# Shaping an antibody against a DUF5655 domain

A protein surface rich in charged side chains poses a chemical problem: those groups are well solvated, and a binder must repay the water it displaces. The site considered here, on a DUF5655 domain-containing protein from an unclassified Microbacterium, mixes such groups with nonpolar ones across helices, loops and a short stretch of strand. All structures and binding outcomes below are computed predictions, with no affinity measurements behind them.

Target sequence: MDQEPTVEQYLDGKSPEVVALYDRFIELAEGCGPFIYSVNKSAITIKGTRRGFAGVVPGDDHLRGYLDLTRAIGADPRIQRSAPYESRLFVNYFRVTSLDEMDDTFAQWLAEAYEVGRGAHLAGPKQR

Starting antibody Fv: VH: QVQLVQSGPEVKKPGASVKVSCKASGYTFTYHPMSWVRQAPGQGLEWLGWINPIIGVPNYAQKFQGRVTMTTDTSTSTASMELRSLRSDDTAVYYCARYKSEKPRGTREWIRAGLDPWGQGTLVTVSS VL: DIQMTQSPVSLSASVGDRVTITCRASQSISKNLNWYQQKPGRAPKLLIYYASYLQTGGPSRFSGRGSETEFSLTISSLQPEDFATYYCQQDFDDTFTFGQGTKLEIK

Computed backbone of the complex, before any changes:
């Protein structure tokens, strides 16, 4: 039976530019703290100690993905849409085409998502 | 060239609080959690917690929950740790240490790569 | 919490000896195990990460191996500067537990 796909399989055939976008995303995620990969047919997903908090799918000329936050990210060209997800969360879908788009603001979004991965949304009031 | 420089030694009485600071240079401060570790005289290493600098959210070791506060100031690249209600057995050298990840040469995966570098340490003495 | 148990607690050896220090985890930690060297009066120094990767600039006589619950650090030919205390540390979960340390002394 099929096993989970690998990160290598997701990146196979992708341009150096797209691989660099993926590497930048993972670098920022590592900057949040320890996590594990949960790679599946839908995305390269990453999980904290309590749950998944983000996922990415390398495209031909972009990196798309999602971030699970306790809020919808406001208007920003990198955010394609946001939707309620589970009882306390919003999934925020993103698309980036350059390393410059993964700036300190993006890093903050990812760090907020990481706290969802640790289960902070279950413990009390959320910070913005 | 990556450096962590800590504040000087402290002498405190039981019941007081102490704040140790750690100034980082040579890397992007917000992309790496900062860990705090202590070592009592003649004893091993004991982890106190870490803090994600981009959002300022700490994760404390259970033993120190309620007595420790970790903060960051991203404008000065400085992490701080405050330990309250000091006891004589809190006498120790307190270290800050940067958590990092690596993408080893010839690989496609980022891996957890421990604590590097460490600050020089700050001796805190708690005595009557 | 994940407990890390080192053995031996202390060890005497001579320059040129082959030395092995072990570290056991109370549950599986995959390969998320780091080794640190600490000399008296100095901060610890990262030596091995992810069970077997030598930190940049580290001497090639140091090697690590293991996975899951059983890990070891080996020094292939002990040098005078290797007399120190060695700590293992897990980073599998979001707590960073250290072993008790192994003091390596000159015989």
């Amino acid at each position: 039976m099929d096993q989970e796909p690998t990160v290598e399989q997701y990146l196979d055939g992708k341009s150096p530019e797209v691989v660099a976008l993926y590497d930048r995303f993972i670098e920022l995620a590592e900057g949040c703290g320890p996590f594990i990969y949960s790679v599946n047919k839908s995305a390269i997903t990453i999980k904290g100690t309590r749950r998944g908090f983000a996922g990415v799918v390398p495209g031909d000329d972009h990196l798309r993905g999602y971030l699970d936050l306790t809020r919808a990210i406001g208007a920003d060209p990198r955010i394609q849409r946001s939707a309620p997800y589970e009882s306390r969360l919003f999934v925020n879908y993103f698309r980036v085409t350059s390393l410059d788009e993964m700036d300190d603001t993006f890093a903050q979004w990812l760090a907020e998502a990481y706290e969802v991965g640790r289960g902070a949304h279950l413990a009390g009031p959320k910070q913005r | 060239q990556v450096q962590l420089v800590q504040s000087g030694p402290e002498v405190k009485k039981p019941g007081a609080s102490v704040k140790v600071s750690c100034k980082a240079s040579g890397y992007t401060f917000t992309y790496h959690p900062m860990s705090w570790v202590r070592q009592a005289p003649g004893q091993g290493l004991e982890w106190l917690g870490w803090i994600n600098p981009i959002i300022g959210v700490p994760n404390y070791a259970q033993k120190f929950q309620g007595r420790v506060t970790m903060t960051t100031d991203t404008s000065t690249s400085t992490a701080s740790m405050e330990l309250r209600s000091l006891r004589s057995d809190d006498t120790a050298v307190y270290y800050c240490a940067r958590y990092k990840s690596e993408k080893p040469r010839g690989t496609r995966e980022w891996i957890r790569a421990g604590l590097d570098p460490w600050g020089q340490g700050t001796l805190v003495t708690v005595s009557s | 919490d994940i407990q890390m148990t080192q053995s031996p607690v202390s060890l005497s050896a001579s320059v040129g000896d082959r030395v092995t220090i072990t570290c056991r985890a109370s549950q599986s930690i995959s390969k998320n195990l780091n080794w640190y060297q600490q000399k008296p009066g100095r901060a610890p120094k990262l030596l091995i990460y992810y069970a077997s990767y030598l930190q940049t600039g580290g001497p090639s006589r140091f090697s690590g191996r293991g996975s899951e619950t059983e890990f070891s650090l080996t020094i292939s030919s002990l040098q005078p500067e290797d007399f120190a205390t060695y700590y293992c540390q897990q980073d599998f979960d979001d707590t960073f537990t250290f072993g008790q340390g192994t003091k390596l002394e000159i015989k």

Antibody residues are marked HC (heavy chain) or LC (light chain) and numbered sequentially along each chain; unmarked residues belong to the target. In each round a script mutates the template, the best design so far.

## 1. HC positions 31 and 112

The HC receives Y to V at position 31 and R to K at position 112. HC Y31, in CDR-H1, hydrogen-bonds to R24 and rests against R24 and L28. HC R112, in CDR-H3, lies on P34 and hydrogen-bonds to the F35 backbone.

The variant should bind far less avidly than the template. No reliable complex emerges. Losing either the phenol or the guanidinium, whose hydrogen-bonding geometry lysine cannot copy, could be responsible.

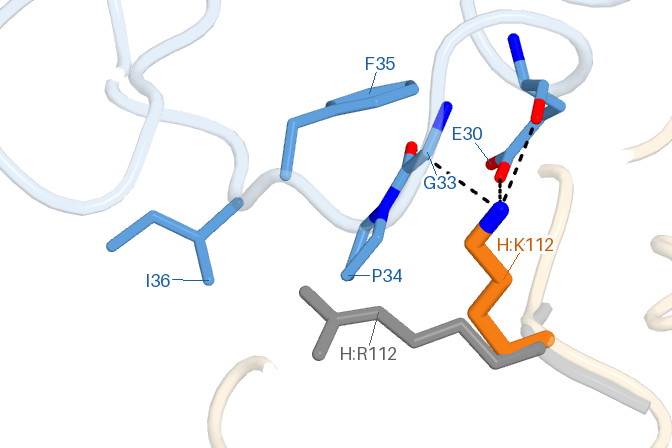
HC R112K near E30, P34 and F35, with the old side chain gray, the new one orange and target residues blue. The close-ups each come from a single predicted structure, whose polar contacts are dashed; the description keeps to bonds found in a majority of the models.

## 2. HC positions 32 and 110

The HC mutations are H to Y at position 32 and W to K at position 110. HC H32 grazes G31, while HC W110, in CDR-H3, covers I26 and E27.

Their predicted effect is to reduce binding sharply. The antibody's placement becomes uncertain. Lysine probably substitutes poorly for a broad indole against the helix, although the bulkier HC Y32 may also interfere.

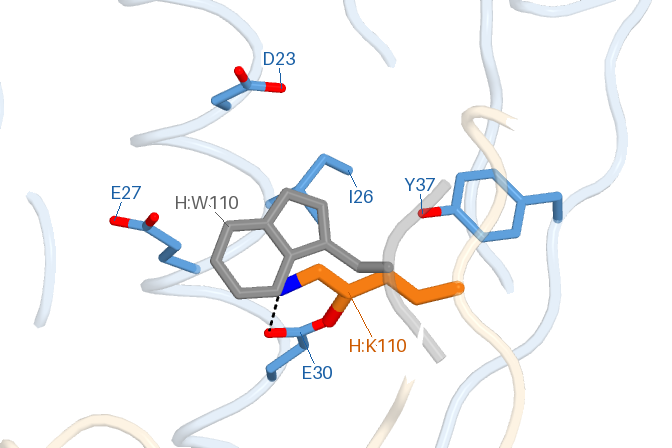
HC W110K near D23, I26 and E27.

## 3. HC position 111 and LC position 53

This round combines HC I to V at position 111 with LC Y to I at position 53, in CDR-L2. Neither original residue touches the target consistently.

In this variant the modelled hold on the target is stronger, and it becomes the template. The new residues also lack persistent contacts, and LC D94 loses touch with T49, so the interface does not explain the gain.

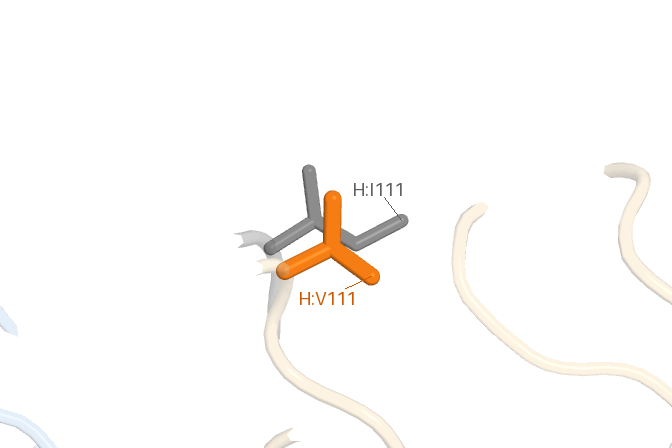
HC I111V, with no target residue near enough to draw.

## 4. HC position 109 and LC position 94

Next come HC E to P at position 109 and LC D to E at position 94. HC E109 has no regular partner; LC D94, in CDR-L3, touches P34 and forms a salt bridge with R118.

The pair seems to favor complex formation in the prediction, and both mutations are kept. LC E94 preserves the bridge and lies along T49 and R118, perhaps thanks to its extra methylene. HC P109 makes no lasting contact here but may stiffen its loop. Meanwhile HC W50 gains G33 and P34, and HC Y31 shifts from R24 and L28 to D104. Neither mutation can be credited alone.

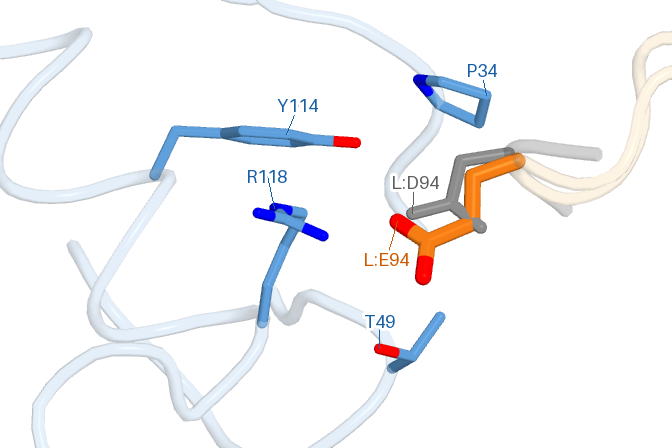
LC D94E near P34, T49, Y114 and R118.

## 5. HC position 112 and LC position 96

The mutations are HC R to D at position 112 and LC F to I at position 96. Both original residues rest on P34, and HC R112 also bonds to the F35 backbone and now pairs with E30.

The result is a much weaker predicted hit than the template, without a dependable binding orientation. Aspartate would face E30 with like charge, and isoleucine removes an aromatic partner for the proline. Together with round 1, this suggests a need for arginine itself, though neither round isolates it.

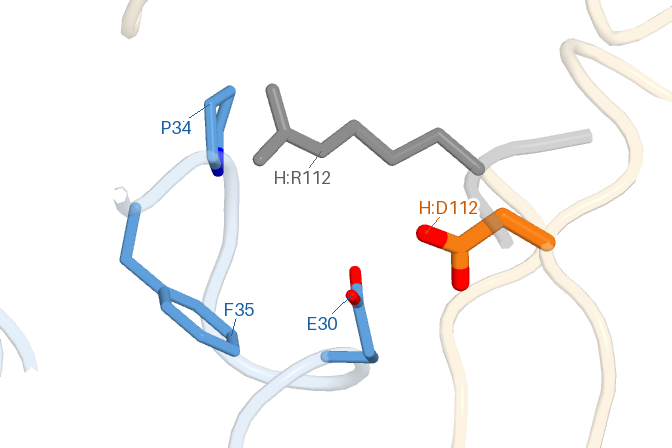
HC R112D laid onto the template's pose, near E30, P34 and F35.

## 6. HC position 103 and LC position 91

Here HC K to F at position 103 accompanies LC D to N at position 91. HC K103 forms a salt bridge with D23, and LC D91 only brushes P34.

There is reason to expect much weaker binding. The model finds no convincing arrangement. Phenylalanine cannot compensate the D23 carboxylate, a plausible cause, but neutralizing LC D91 may contribute.

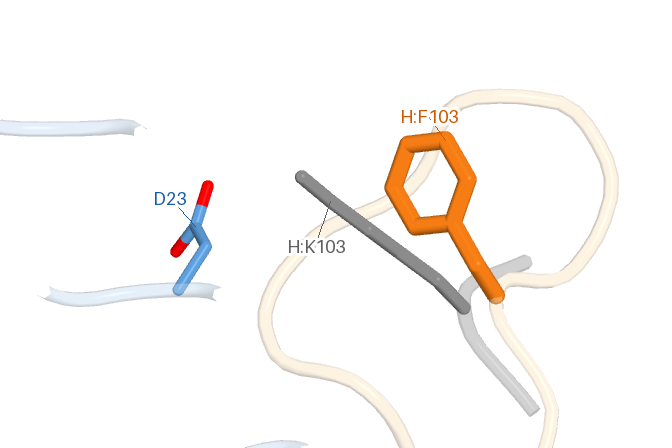
HC K103F laid onto the template's pose, beside D23.

## 7. HC positions 31 and 110

The HC takes Y to H at position 31 and W to H at position 110. HC Y31 contacts and hydrogen-bonds to D104. HC W110 spans I26 and E27 and hydrogen-bonds to the D23 backbone.

This binder should bind less avidly than the template. HC H31 touches L28, HC H110 touches D23 and I26, and HC P109 picks up Y37, but the hydrogen bonds at both mutated positions disappear. The smaller rings apparently retain some packing without reaching the same polar partners.

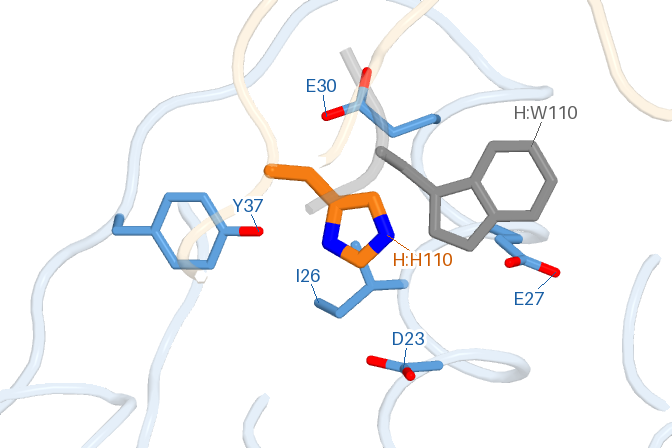
HC W110H near D23, I26 and E27.

## 8. LC position 32

The single mutation is LC N to Y at position 32, in CDR-L1, where the asparagine has no sustained target contact.

Its computed effect is to boost binding, and it joins the template. The tyrosine just reaches F35. A larger aromatic side chain may extend the interface's edge, although so faint a contact is an incomplete explanation.

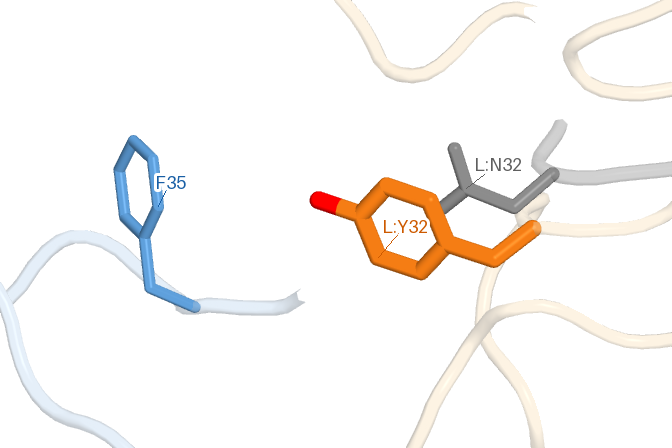
LC N32Y beside F35.

## 9. HC positions 99 and 111

The HC mutations are Y to E at position 99 and V back to I at position 111. HC Y99 lies against G33, and HC V111 skims E30.

The variant's predicted hold is far weaker, and its docking is unresolved. Glycine exposes backbone that suits a flat ring, whereas glutamate would bring charge close to E30. This seems the likelier cause, since the starting design accommodates HC I111.

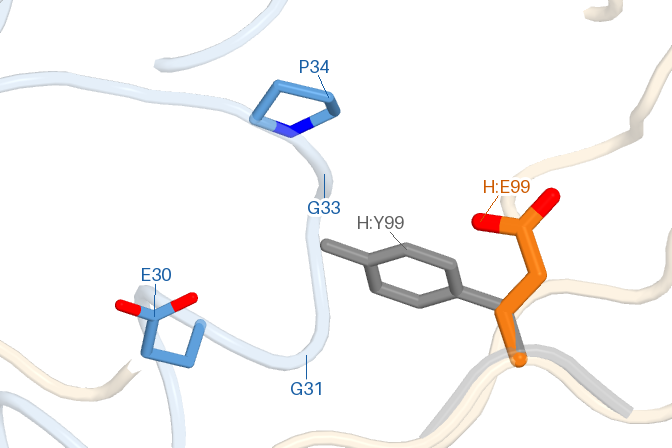
HC Y99E laid onto the template's pose, near E30, G33 and P34.

## 10. HC positions 55 and 101

This round pairs I to T at position 55 with S to E at position 101, both in the HC. HC I55, in CDR-H2, nestles against Q108, A111 and E115; HC S101 sits against E30.

In the model, the pair seems to disfavor complex formation strongly. No trustworthy pose remains. Threonine offers less hydrocarbon to the helix around A111, while glutamate may crowd and repel E30.

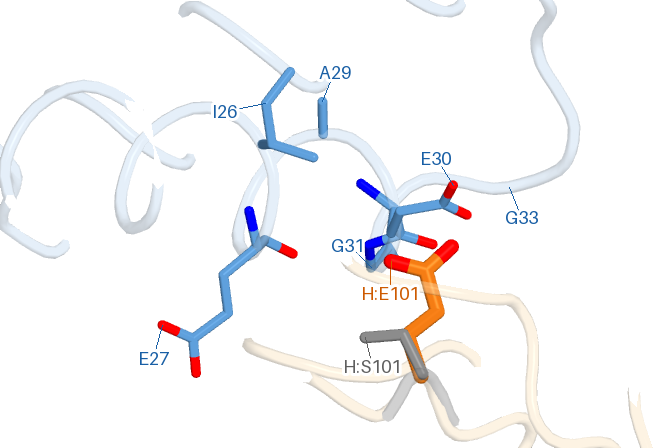
HC S101E laid onto the template's pose, near E27, E30 and G31.

## 11. HC position 55

The only mutation is HC I to K at position 55, replacing the side chain that meets Q108, A111 and E115.

This is a far weaker predicted hit than the template, with no well-defined complex. Although E112 and E115 are nearby, a positive charge does not compensate. The position probably needs nonpolar bulk over A111, which would also fit the threonine result.

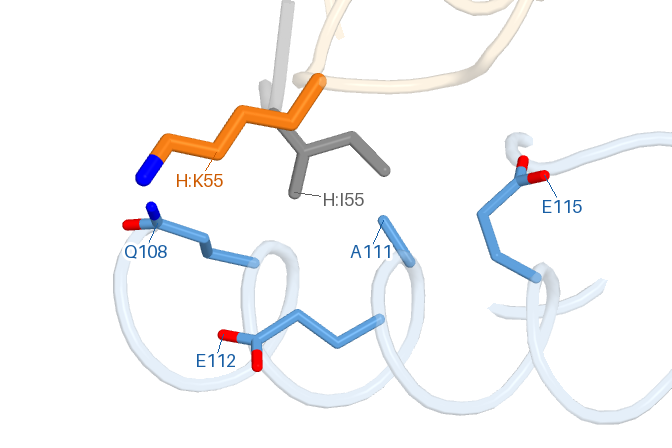
HC I55K near Q108, A111, E112 and E115.

## 12. HC positions 54 and 101

The HC receives I to H at position 54 and S to Y at position 101. HC I54 fits against D104, A107 and Q108, and HC S101 adjoins E30.

There is reason to expect that binding becomes far weaker. The antibody cannot be placed with confidence. A polar ring may fit poorly over A107, and tyrosine, like glutamate, may be too large at HC 101; the two effects are not separable.

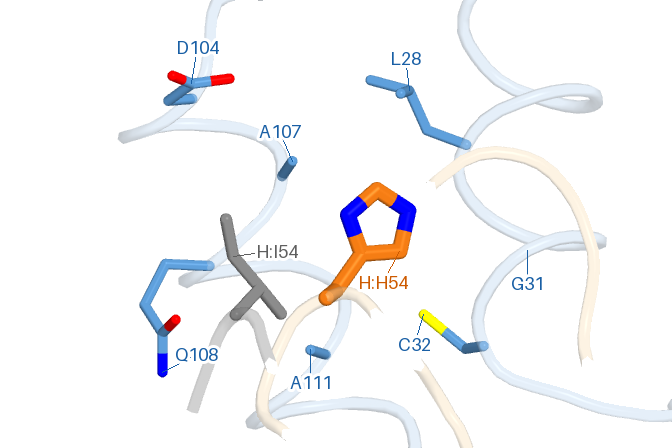
HC I54H near D104, A107 and Q108.

## 13. HC positions 54 and 108

The HC mutations are I to L at position 54 and R to P at position 108. HC I54 meets D104, A107 and Q108, while HC R108 has no stable partner.

The variant should bind far less avidly than the template. HC L54 retains only A107, HC Y31 loses D104 and HC I55 loses E115. New contacts, including HC P108 with L11, V19 and Y22 and a hydrogen bond from HC S101 to E30, do not compensate. Isoleucine's branching may matter for seating on this helix, or the proline may redirect CDR-H3.

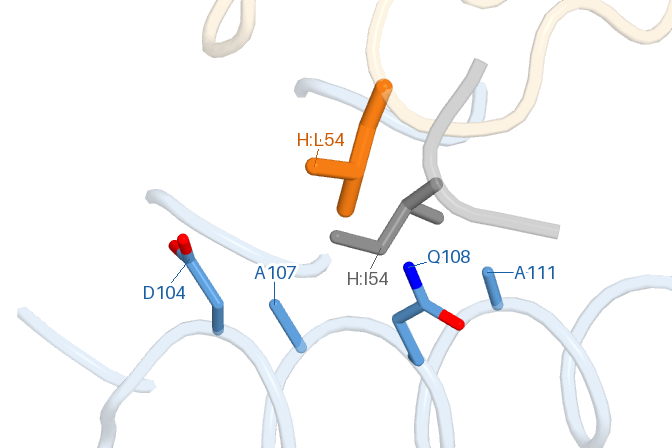
HC I54L near D104, A107, Q108 and A111.

## 14. HC positions 33 and 100

The HC takes P to I at position 33 and K to A at position 100. HC P33 rests on G31, and HC K100 makes no consistent contact.

The predicted effect is to boost binding, and both mutations enter the template. HC I33 touches C32 and forms a backbone-to-backbone hydrogen bond with G31, plausibly because it has the amide hydrogen that proline lacks. HC A100 stays off the target but could act indirectly. HC Y99 gains P34 and HC R112 a backbone hydrogen bond to E30, while HC W50 releases G33 and HC W110 releases I26.

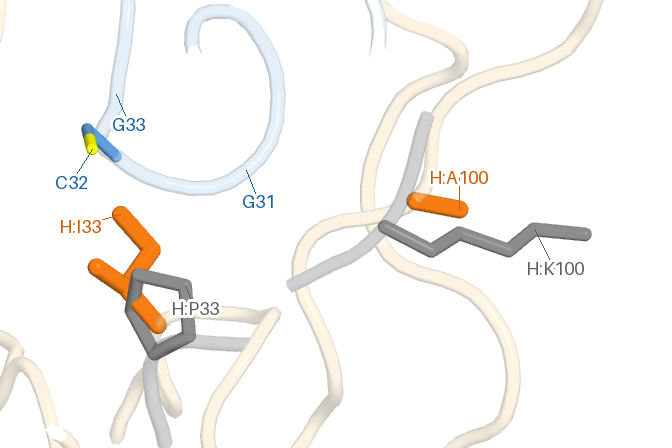
HC P33I and HC K100A, with G31, C32 and G33.

## 15. HC positions 31 and 109

The HC mutations are Y to V at position 31 and P to I at position 109. HC Y31 spans L28, D104 and A107, hydrogen-bonding to D104. HC P109 now lies against Y22 and I26.

In this variant the modelled hold is weaker. HC V31 keeps only L28, and HC I109 merely grazes V7 and E8. HC R108 gains L11 and HC W110 regains I26, but HC R112 loses its bonds to E30 and HC Y99 leaves P34. Valine, like histidine, probably lacks tyrosine's reach, and removing the proline may let CDR-H3 shift.

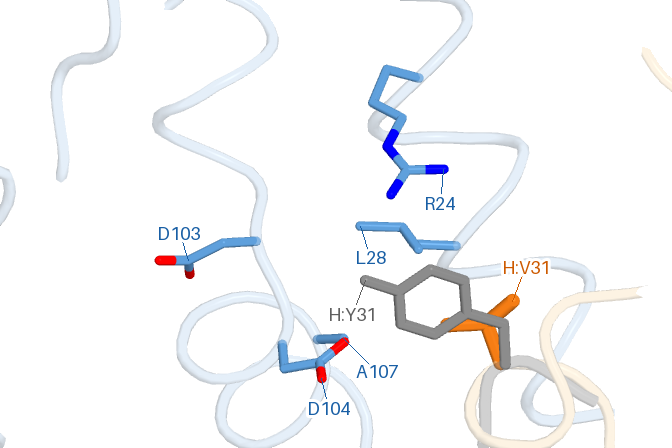
HC Y31V near L28, D104 and A107.

## What the site asks of a binder

The best design is that of round 14, predicted to bind far better than the starting antibody through a confidently modelled interface. It carries HC I33, A100, P109 and V111, with LC Y32, I53 and E94.

Final sequence: VH: QVQLVQSGPEVKKPGASVKVSCKASGYTFTYHIMSWVRQAPGQGLEWLGWINPIIGVPNYAQKFQGRVTMTTDTSTSTASMELRSLRSDDTAVYYCARYASEKPRGTRPWVRAGLDPWGQGTLVTVSS VL: DIQMTQSPVSLSASVGDRVTITCRASQSISKYLNWYQQKPGRAPKLLIYYASILQTGGPSRFSGRGSETEFSLTISSLQPEDFATYYCQQDFDETFTFGQGTKLEIK

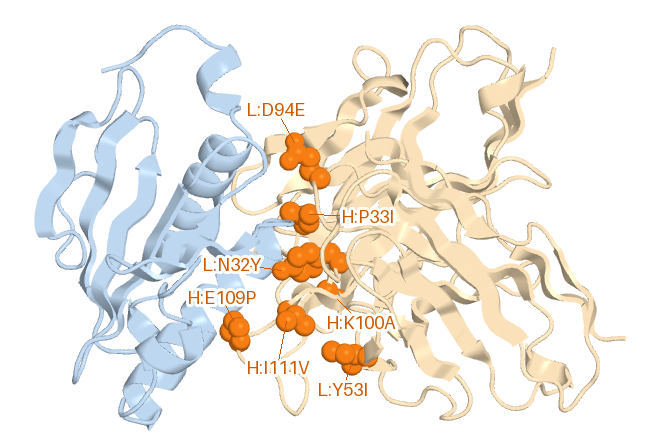
The final complex, with the target pale blue, the binder pale orange and side chains that differ from the start as orange spheres.

The predictions favor branched nonpolar side chains against the helix around A107 and A111, namely HC I54 and I55, with HC Y31 reaching across to D104. The G31–F35 stretch suits backbone hydrogen bonding from HC I33 and aromatic cover from HC W50, HC Y99 and LC F96, with LC Y32 at the edge. The helix from Y22 to E27 suits HC P109 and the large ring of HC W110.

Charge is favored where it has a definite partner: HC K103 with D23, HC R112 with E30 and LC E94 with R118. The predictions argue against acids or added bulk beside E30, smaller rings at HC 31 and 110, and polar residues at HC 54 and 55, however inviting the neighboring glutamates appear. Most of these preferences are inferred from paired mutations; only the gain from LC Y32 and the penalty for HC K55 are isolated.